# Nanobody design against a RelE/ParE family toxin

The target is a type II toxin-antitoxin system RelE/ParE family toxin from Mammaliicoccus sciuri.

Target sequence: MRVYIEIVNKDLEKIRKSNSSTRNSVFGHISYLEGAGTEVRRPKADKVEKDIWELRPKKYRILYTYINNEAYLLVVFKKSGNKIPTKELELARKRLETLK

Starting nanobody, numbered sequentially along the chain: QVQLVESGGGVVQAGGSLRLSCAASGSNSRFFRMAWYRQAPGNVRRLVAAIRAIGGSTNYEDSVRGRFTISRDNAENTVSLQMNSLKPEDTAIYYCNVYERRSVSSSPSDSWGQGTQVTVSS

All structures and changes in binding described here come from computation, not experiment.

## The CDR3 and CDR1 loops

Q: With the starting nanobody as the reference, what comes of changing glutamate 100 to aspartate in CDR3?

A: Computed binding drops sharply, and the reference stands. Glu100 only grazes the target's Tyr4, yet with Asp100 the nanobody cannot be placed reliably. The charge is unchanged, so length may matter, though that faint contact does not explain the loss.

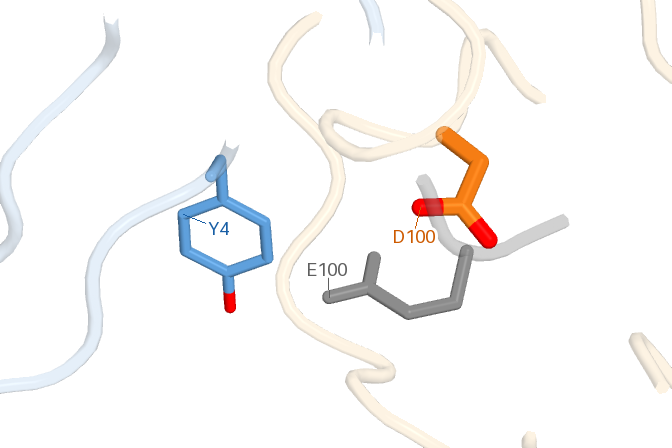
Glutamate 100 to aspartate beside target Tyr4, with the old side chain gray, the new one orange and the target blue. The close-ups each come from a single predicted structure, whose polar contacts are dashed; some don't hold up in repeat predictions, and the text doesn't count them.

Q: What about phenylalanine 32 to isoleucine in CDR1?

A: Computed binding goes down, so the substitution is dropped. Phe32 brushes the target's Leu99, and the variant's pose is uncertain. The ring may help shape CDR1, but the contacts say little.

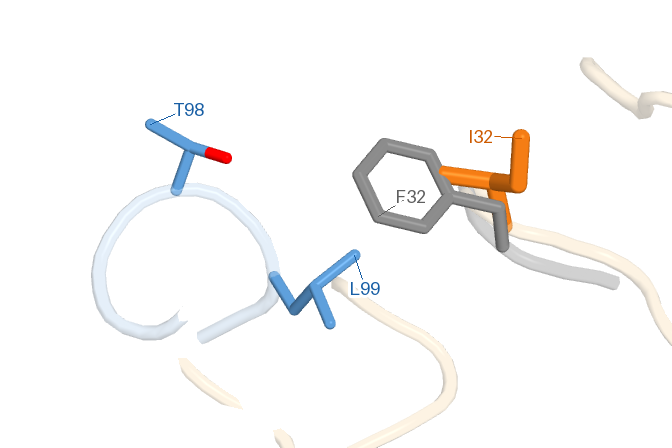
Phenylalanine 32 to isoleucine, laid onto the reference pose, near target Thr98 and Leu99.

Q: How does serine 103 to arginine in CDR3 fare?

A: It lowers computed binding and is not kept. Ser103 rests against the target's Arg2 and Tyr4, whereas Arg103 yields no dependable complex. A long, positive side chain could crowd this spot and repel Arg2.

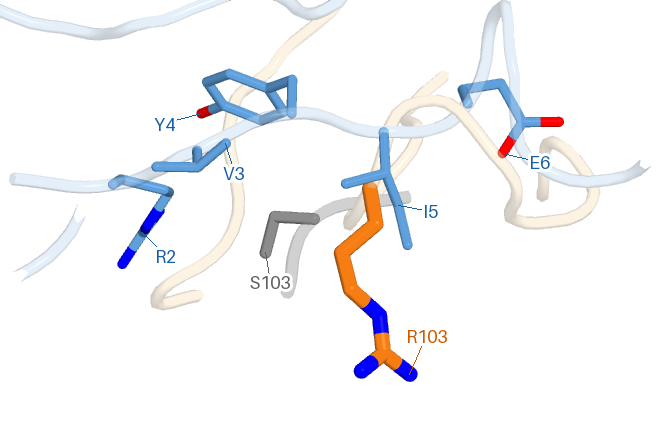
Serine 103 to arginine, laid onto the reference pose, with target Arg2 through Glu6.

Q: And serine 105 to arginine, further along CDR3?

A: Computed binding goes up, and this becomes the reference. Ser105 hardly reaches the target's Arg2 and Glu34, but Arg105 forms a salt bridge with Glu34, on a helix. Arginine's length and charge probably help here because an acidic partner is within reach.

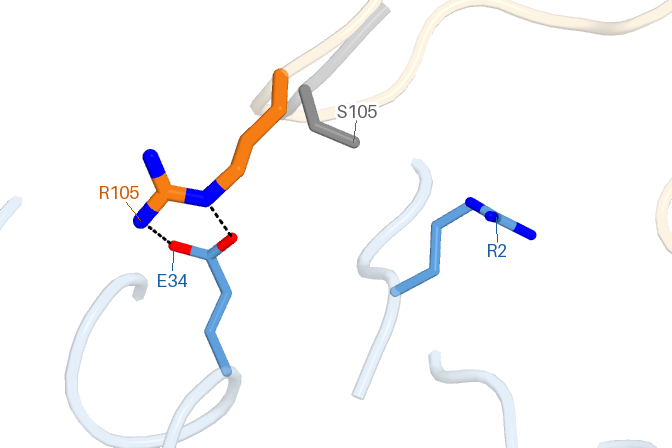
Serine 105 to arginine, with target Arg2 and Glu34.

## Around the target's N-terminal segment

Q: What follows from arginine 30 to tyrosine in CDR1, with arginine 102 to aspartate and valine 104 to glutamine in CDR3?

A: Computed binding falls steeply, and all three are discarded. In the reference, Arg30 skims the target's Arg2, Tyr4 and Glu70. Arg102 pairs backbones with Ile5 and Glu6 and makes a salt bridge to Glu6, while Val104 pairs backbones with Val3 and lies against Glu34. The variant has no trustworthy pose. Asp102 might repel Glu6, but no single substitution can be blamed.

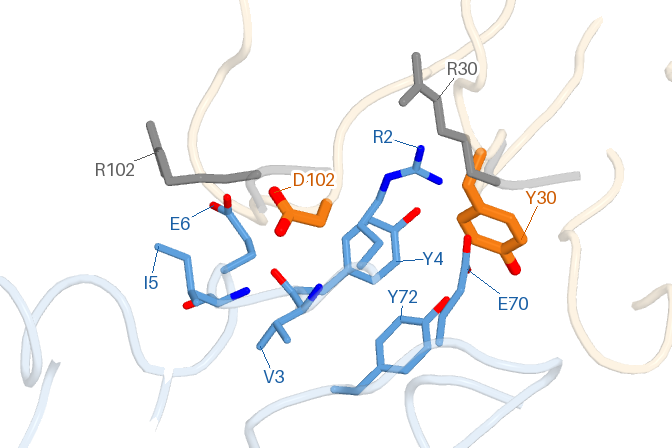
Arginine 102 to aspartate and arginine 30 to tyrosine, laid onto the reference pose, with target Arg2 through Glu6, Glu70 and Tyr72.

Q: What does arginine 102 to glycine do alone?

A: The reference stays, as computed binding goes far down. Besides its hydrogen bonds and salt bridge, Arg102 packs against the target's Ile5, Glu6 and Asn9. With Gly102 no clear binding mode emerges. Glycine removes the side chain and loosens the backbone, which plausibly undermines both packing and pairing.

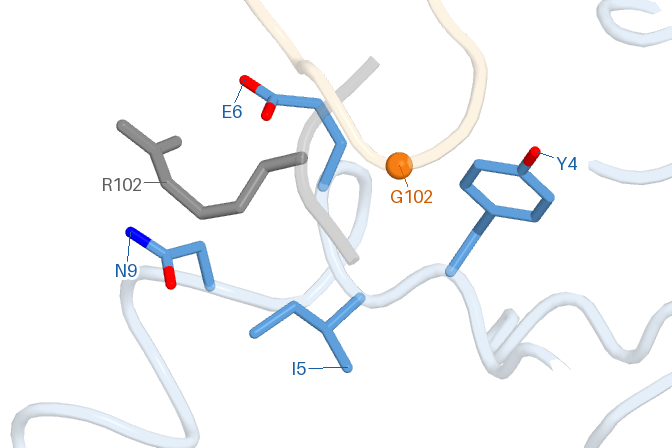
Arginine 102 to glycine, laid onto the reference pose, with target Tyr4, Ile5, Glu6 and Asn9.

Q: What is the effect of serine 103 to threonine?

A: Computed binding rises, giving a new reference. Thr103 meets the target's Arg2 and Tyr4 just as serine does, while neighbouring Arg102 loses its backbone hydrogen bonding to Glu6. The contacts therefore do not explain the gain. Threonine's extra methyl group and preference for an extended backbone may contribute.

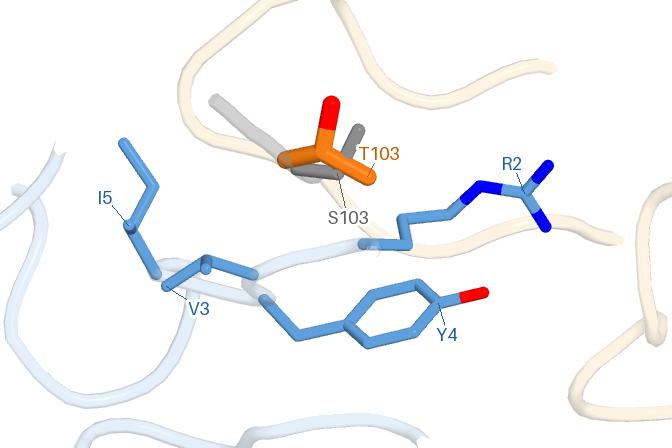
Serine 103 to threonine, with target Arg2 through Ile5.

Q: How about phenylalanine 32 to leucine, arginine 102 to serine and threonine 103 to isoleucine together?

A: This step brings a large fall in computed binding and is set aside. Phe32 has no lasting target contact in the reference, but Arg102 and Thr103 between them touch Arg2, Tyr4, Ile5, Glu6 and Asn9. The variant's placement is unreliable. Serine may be too short at 102, though the effects cannot be separated.

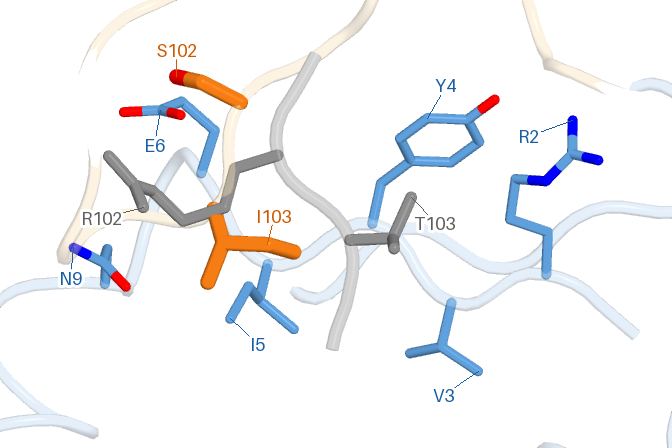
Arginine 102 to serine and threonine 103 to isoleucine, laid onto the reference pose, with target Arg2 through Glu6 and Asn9.

## Across the three loops

Q: What happens with arginine 30 to histidine in CDR1, alanine 53 to asparagine in CDR2, and arginine 101 to methionine and serine 107 to aspartate in CDR3?

A: Computed binding goes up, and all four enter the reference. Met101 keeps arginine's packing on the target's Tyr4 and Glu6 and adds Leu99, a natural partner for a flexible, nonpolar side chain. His30 gives up a backbone hydrogen bond to Tyr4 and packing on Asn68, retaining only light contacts. Position 53 still grazes Asn68, and 107 still has no steady partner.

Elsewhere, the nanobody's Arg52 gains a hydrogen bond to the backbone of the target's Lys100, and Arg102 recovers its backbone bonding to Glu6. Met101 is a plausible contributor, but the credit belongs to the group.

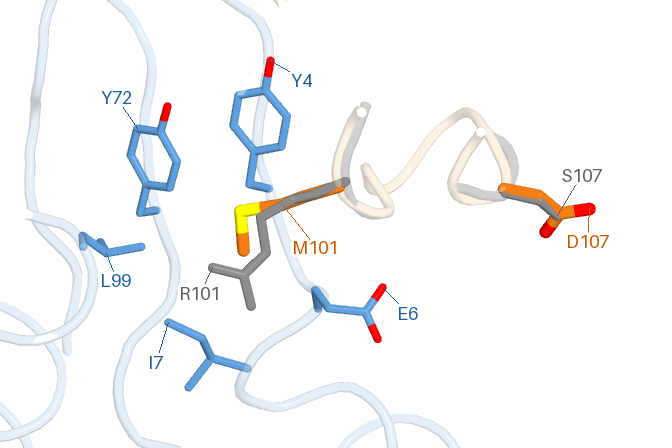
Arginine 101 to methionine and serine 107 to aspartate, with target Tyr4, Glu6, Ile7, Tyr72 and Leu99.

Q: What of histidine 30 to tyrosine, isoleucine 54 to tyrosine in CDR2, and arginine 102 to valine?

A: Computed binding declines heavily, leaving the reference in place. His30 is only lightly engaged, but Ile54 nestles among the target's Ile67, Tyr72, Leu99 and Lys100, and Arg102 lies along Ile5, Glu6 and Asn9. The variant cannot be positioned with confidence. Tyrosine may be too bulky at 54, or valine too short at 102.

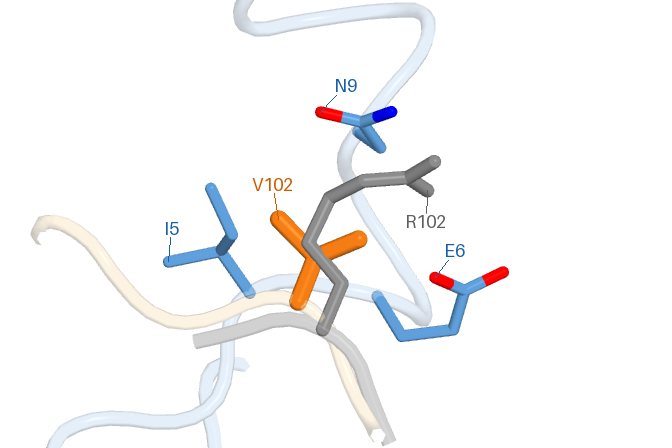
Arginine 102 to valine, with target Ile5, Glu6 and Asn9.

Q: How do arginine 102 to methionine, proline 108 to alanine and aspartate 110 to glutamate, all in CDR3, perform?

A: Up goes computed binding, and the three are carried forward. Met102 loses the salt bridge to the target's Glu6 but preserves the backbone bonds and the packing on Ile5, Glu6 and Asn9. This suggests that a long, unbranched side chain matters more here than charge. Position 108 still just brushes Glu6, and 110 makes no stable contact.

Meanwhile, the nanobody's Tyr99 gains a hydrogen bond to Glu6, Met101 reaches Ile7, and Arg105 loses some packing on Glu34. Which substitution drives the gain is unresolved.

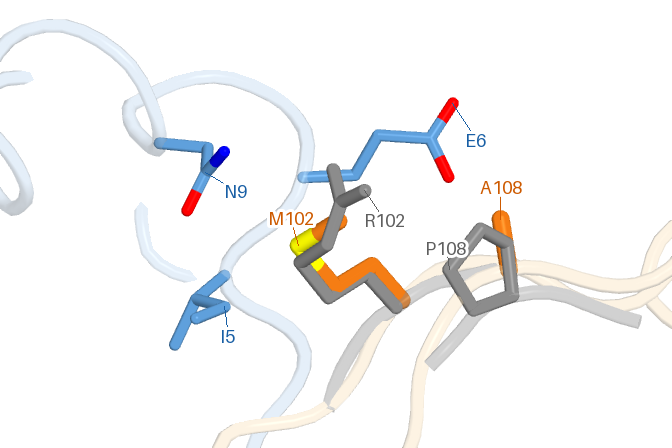
Arginine 102 to methionine and proline 108 to alanine, with target Ile5, Glu6 and Asn9.

## Polar contacts and CDR3 packing

Q: What does tyrosine 99 to threonine in CDR3 bring?

A: A steep drop in computed binding, so Tyr99 stays. Its hydrogen bond to the target's Glu6 disappears, probably because threonine's hydroxyl cannot reach as far. The nanobody's Arg52 also loses its bond to Lys100, although Arg105 regains packing on Glu34.

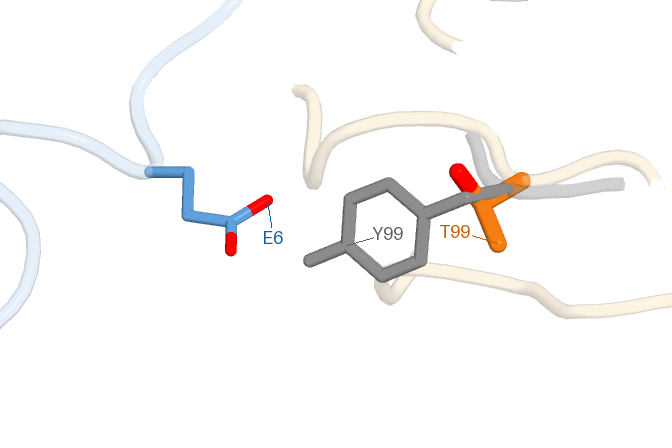
Tyrosine 99 to threonine, with target Glu6.

Q: And histidine 30 to isoleucine in CDR1?

A: Computed binding is essentially unchanged, and the reference is retained. His30 now hydrogen-bonds to the target's Glu70, whereas Ile30 has no steady partner. The nanobody's Arg105 regains packing on Glu34. The histidine bond appears dispensable, or its loss is offset.

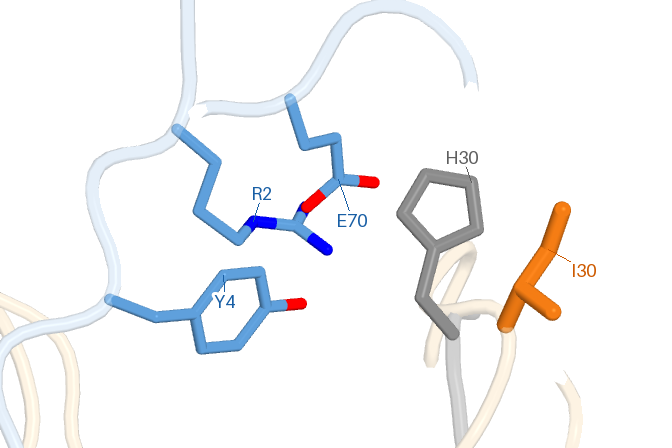
Histidine 30 to isoleucine, with target Arg2, Tyr4 and Glu70.

Q: What results from histidine 30 to asparagine, arginine 52 to aspartate in CDR2, methionine 102 to valine and threonine 103 to isoleucine?

A: Computed binding goes down a long way, and none is adopted. The reference's contacts with Glu70 and the N-terminal segment are at stake, as are Arg52's hydrogen bonds to the backbone of the target's Thr98 and Lys100. No reliable complex emerges. Aspartate cannot donate those bonds as arginine does, but that is only one possible cause.

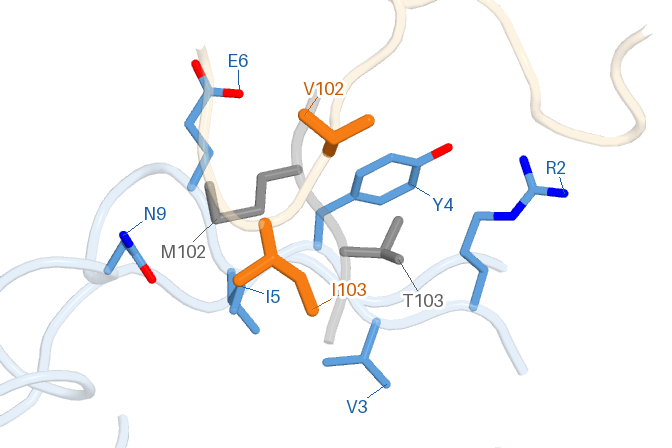
Methionine 102 to valine and threonine 103 to isoleucine, laid onto the reference pose, with target Arg2 through Glu6 and Asn9.

Q: How does threonine 103 to glycine turn out?

A: Thr103 is kept, since computed binding plunges. Threonine packs against the target's Arg2 and Tyr4, and without it the pose is uncertain. Taken with the serine and arginine results, this suggests a site suited to a compact side chain, though not an absent one.

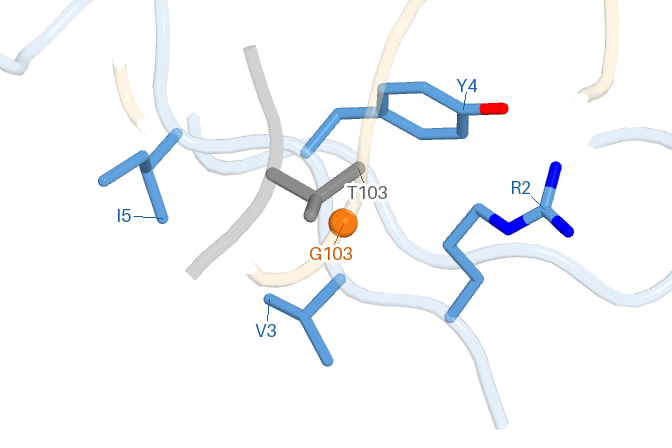
Threonine 103 to glycine, laid onto the reference pose, with target Arg2 through Ile5.

Q: What about histidine 30 to asparagine, tyrosine 99 to asparagine and valine 104 to glutamine?

A: Computed binding sinks far below that of the reference, which remains. His30 and Tyr99 hydrogen-bond to the target's Glu70 and Glu6, while Val104 pairs with Val3 and packs against the target's Ile30 and Glu34. The variant lacks a credible pose. Shortening Tyr99 echoes the threonine result, and polar glutamine may suit Ile30 poorly, but neither is isolated here.

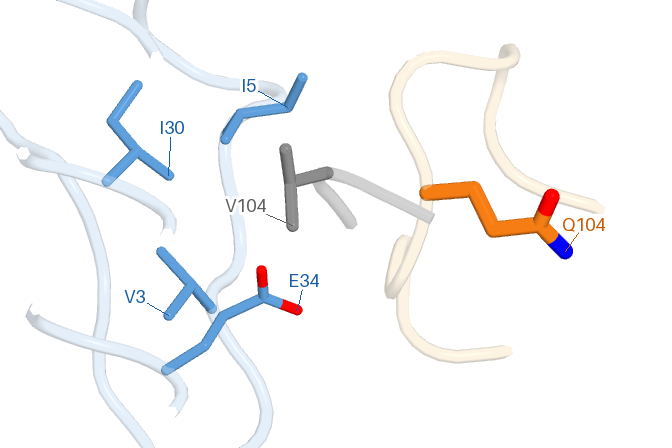
Valine 104 to glutamine, laid onto the reference pose, with target Val3, Ile5, Ile30 and Glu34.

## What the target wants

The best design is the reference that introduces Met102, Ala108 and Glu110. Its computed binding is far above the starting nanobody's, and its interface is modelled with confidence.

Final sequence: QVQLVESGGGVVQAGGSLRLSCAASGSNSHFFRMAWYRQAPGNVRRLVAAIRNIGGSTNYEDSVRGRFTISRDNAENTVSLQMNSLKPEDTAIYYCNVYEMMTVRSDASESWGQGTQVTVSS

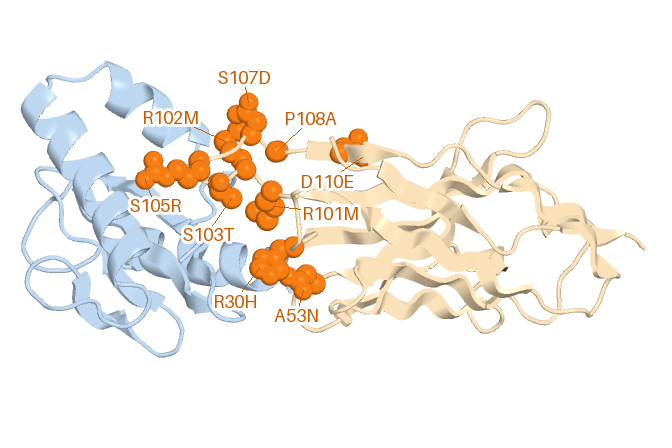
The final complex, with the target pale blue, the nanobody pale orange and side chains that differ from the start as orange spheres.

The predictions favor a CDR3 that runs along the target's N-terminal segment, with nanobody positions 102 and 104 pairing backbones with Val3, Ile5 and Glu6. They favor long side chains at 101 and 102, where methionine serves, compact threonine at 103, and arginine at 105 to meet Glu34. Val104 packs against a target helix, though it is never changed alone. Tyr99 supplies the reach to Glu6, and Glu100 ends up forming a salt bridge with Arg2 and a hydrogen bond with Tyr4.

Outside CDR3, the favored design keeps Phe32 against the target's Leu99, Ile54 in the largely nonpolar patch around Ile67 and Tyr72, and Arg52 donating hydrogen bonds to the C-terminal backbone. The evidence for the latter two comes only from contacts and combined substitutions. Position 30 accepts histidine or isoleucine about equally.

The predictions argue against glycine at 102 or 103, arginine at 103, shorter side chains at 99 or 100, and isoleucine in place of Phe32.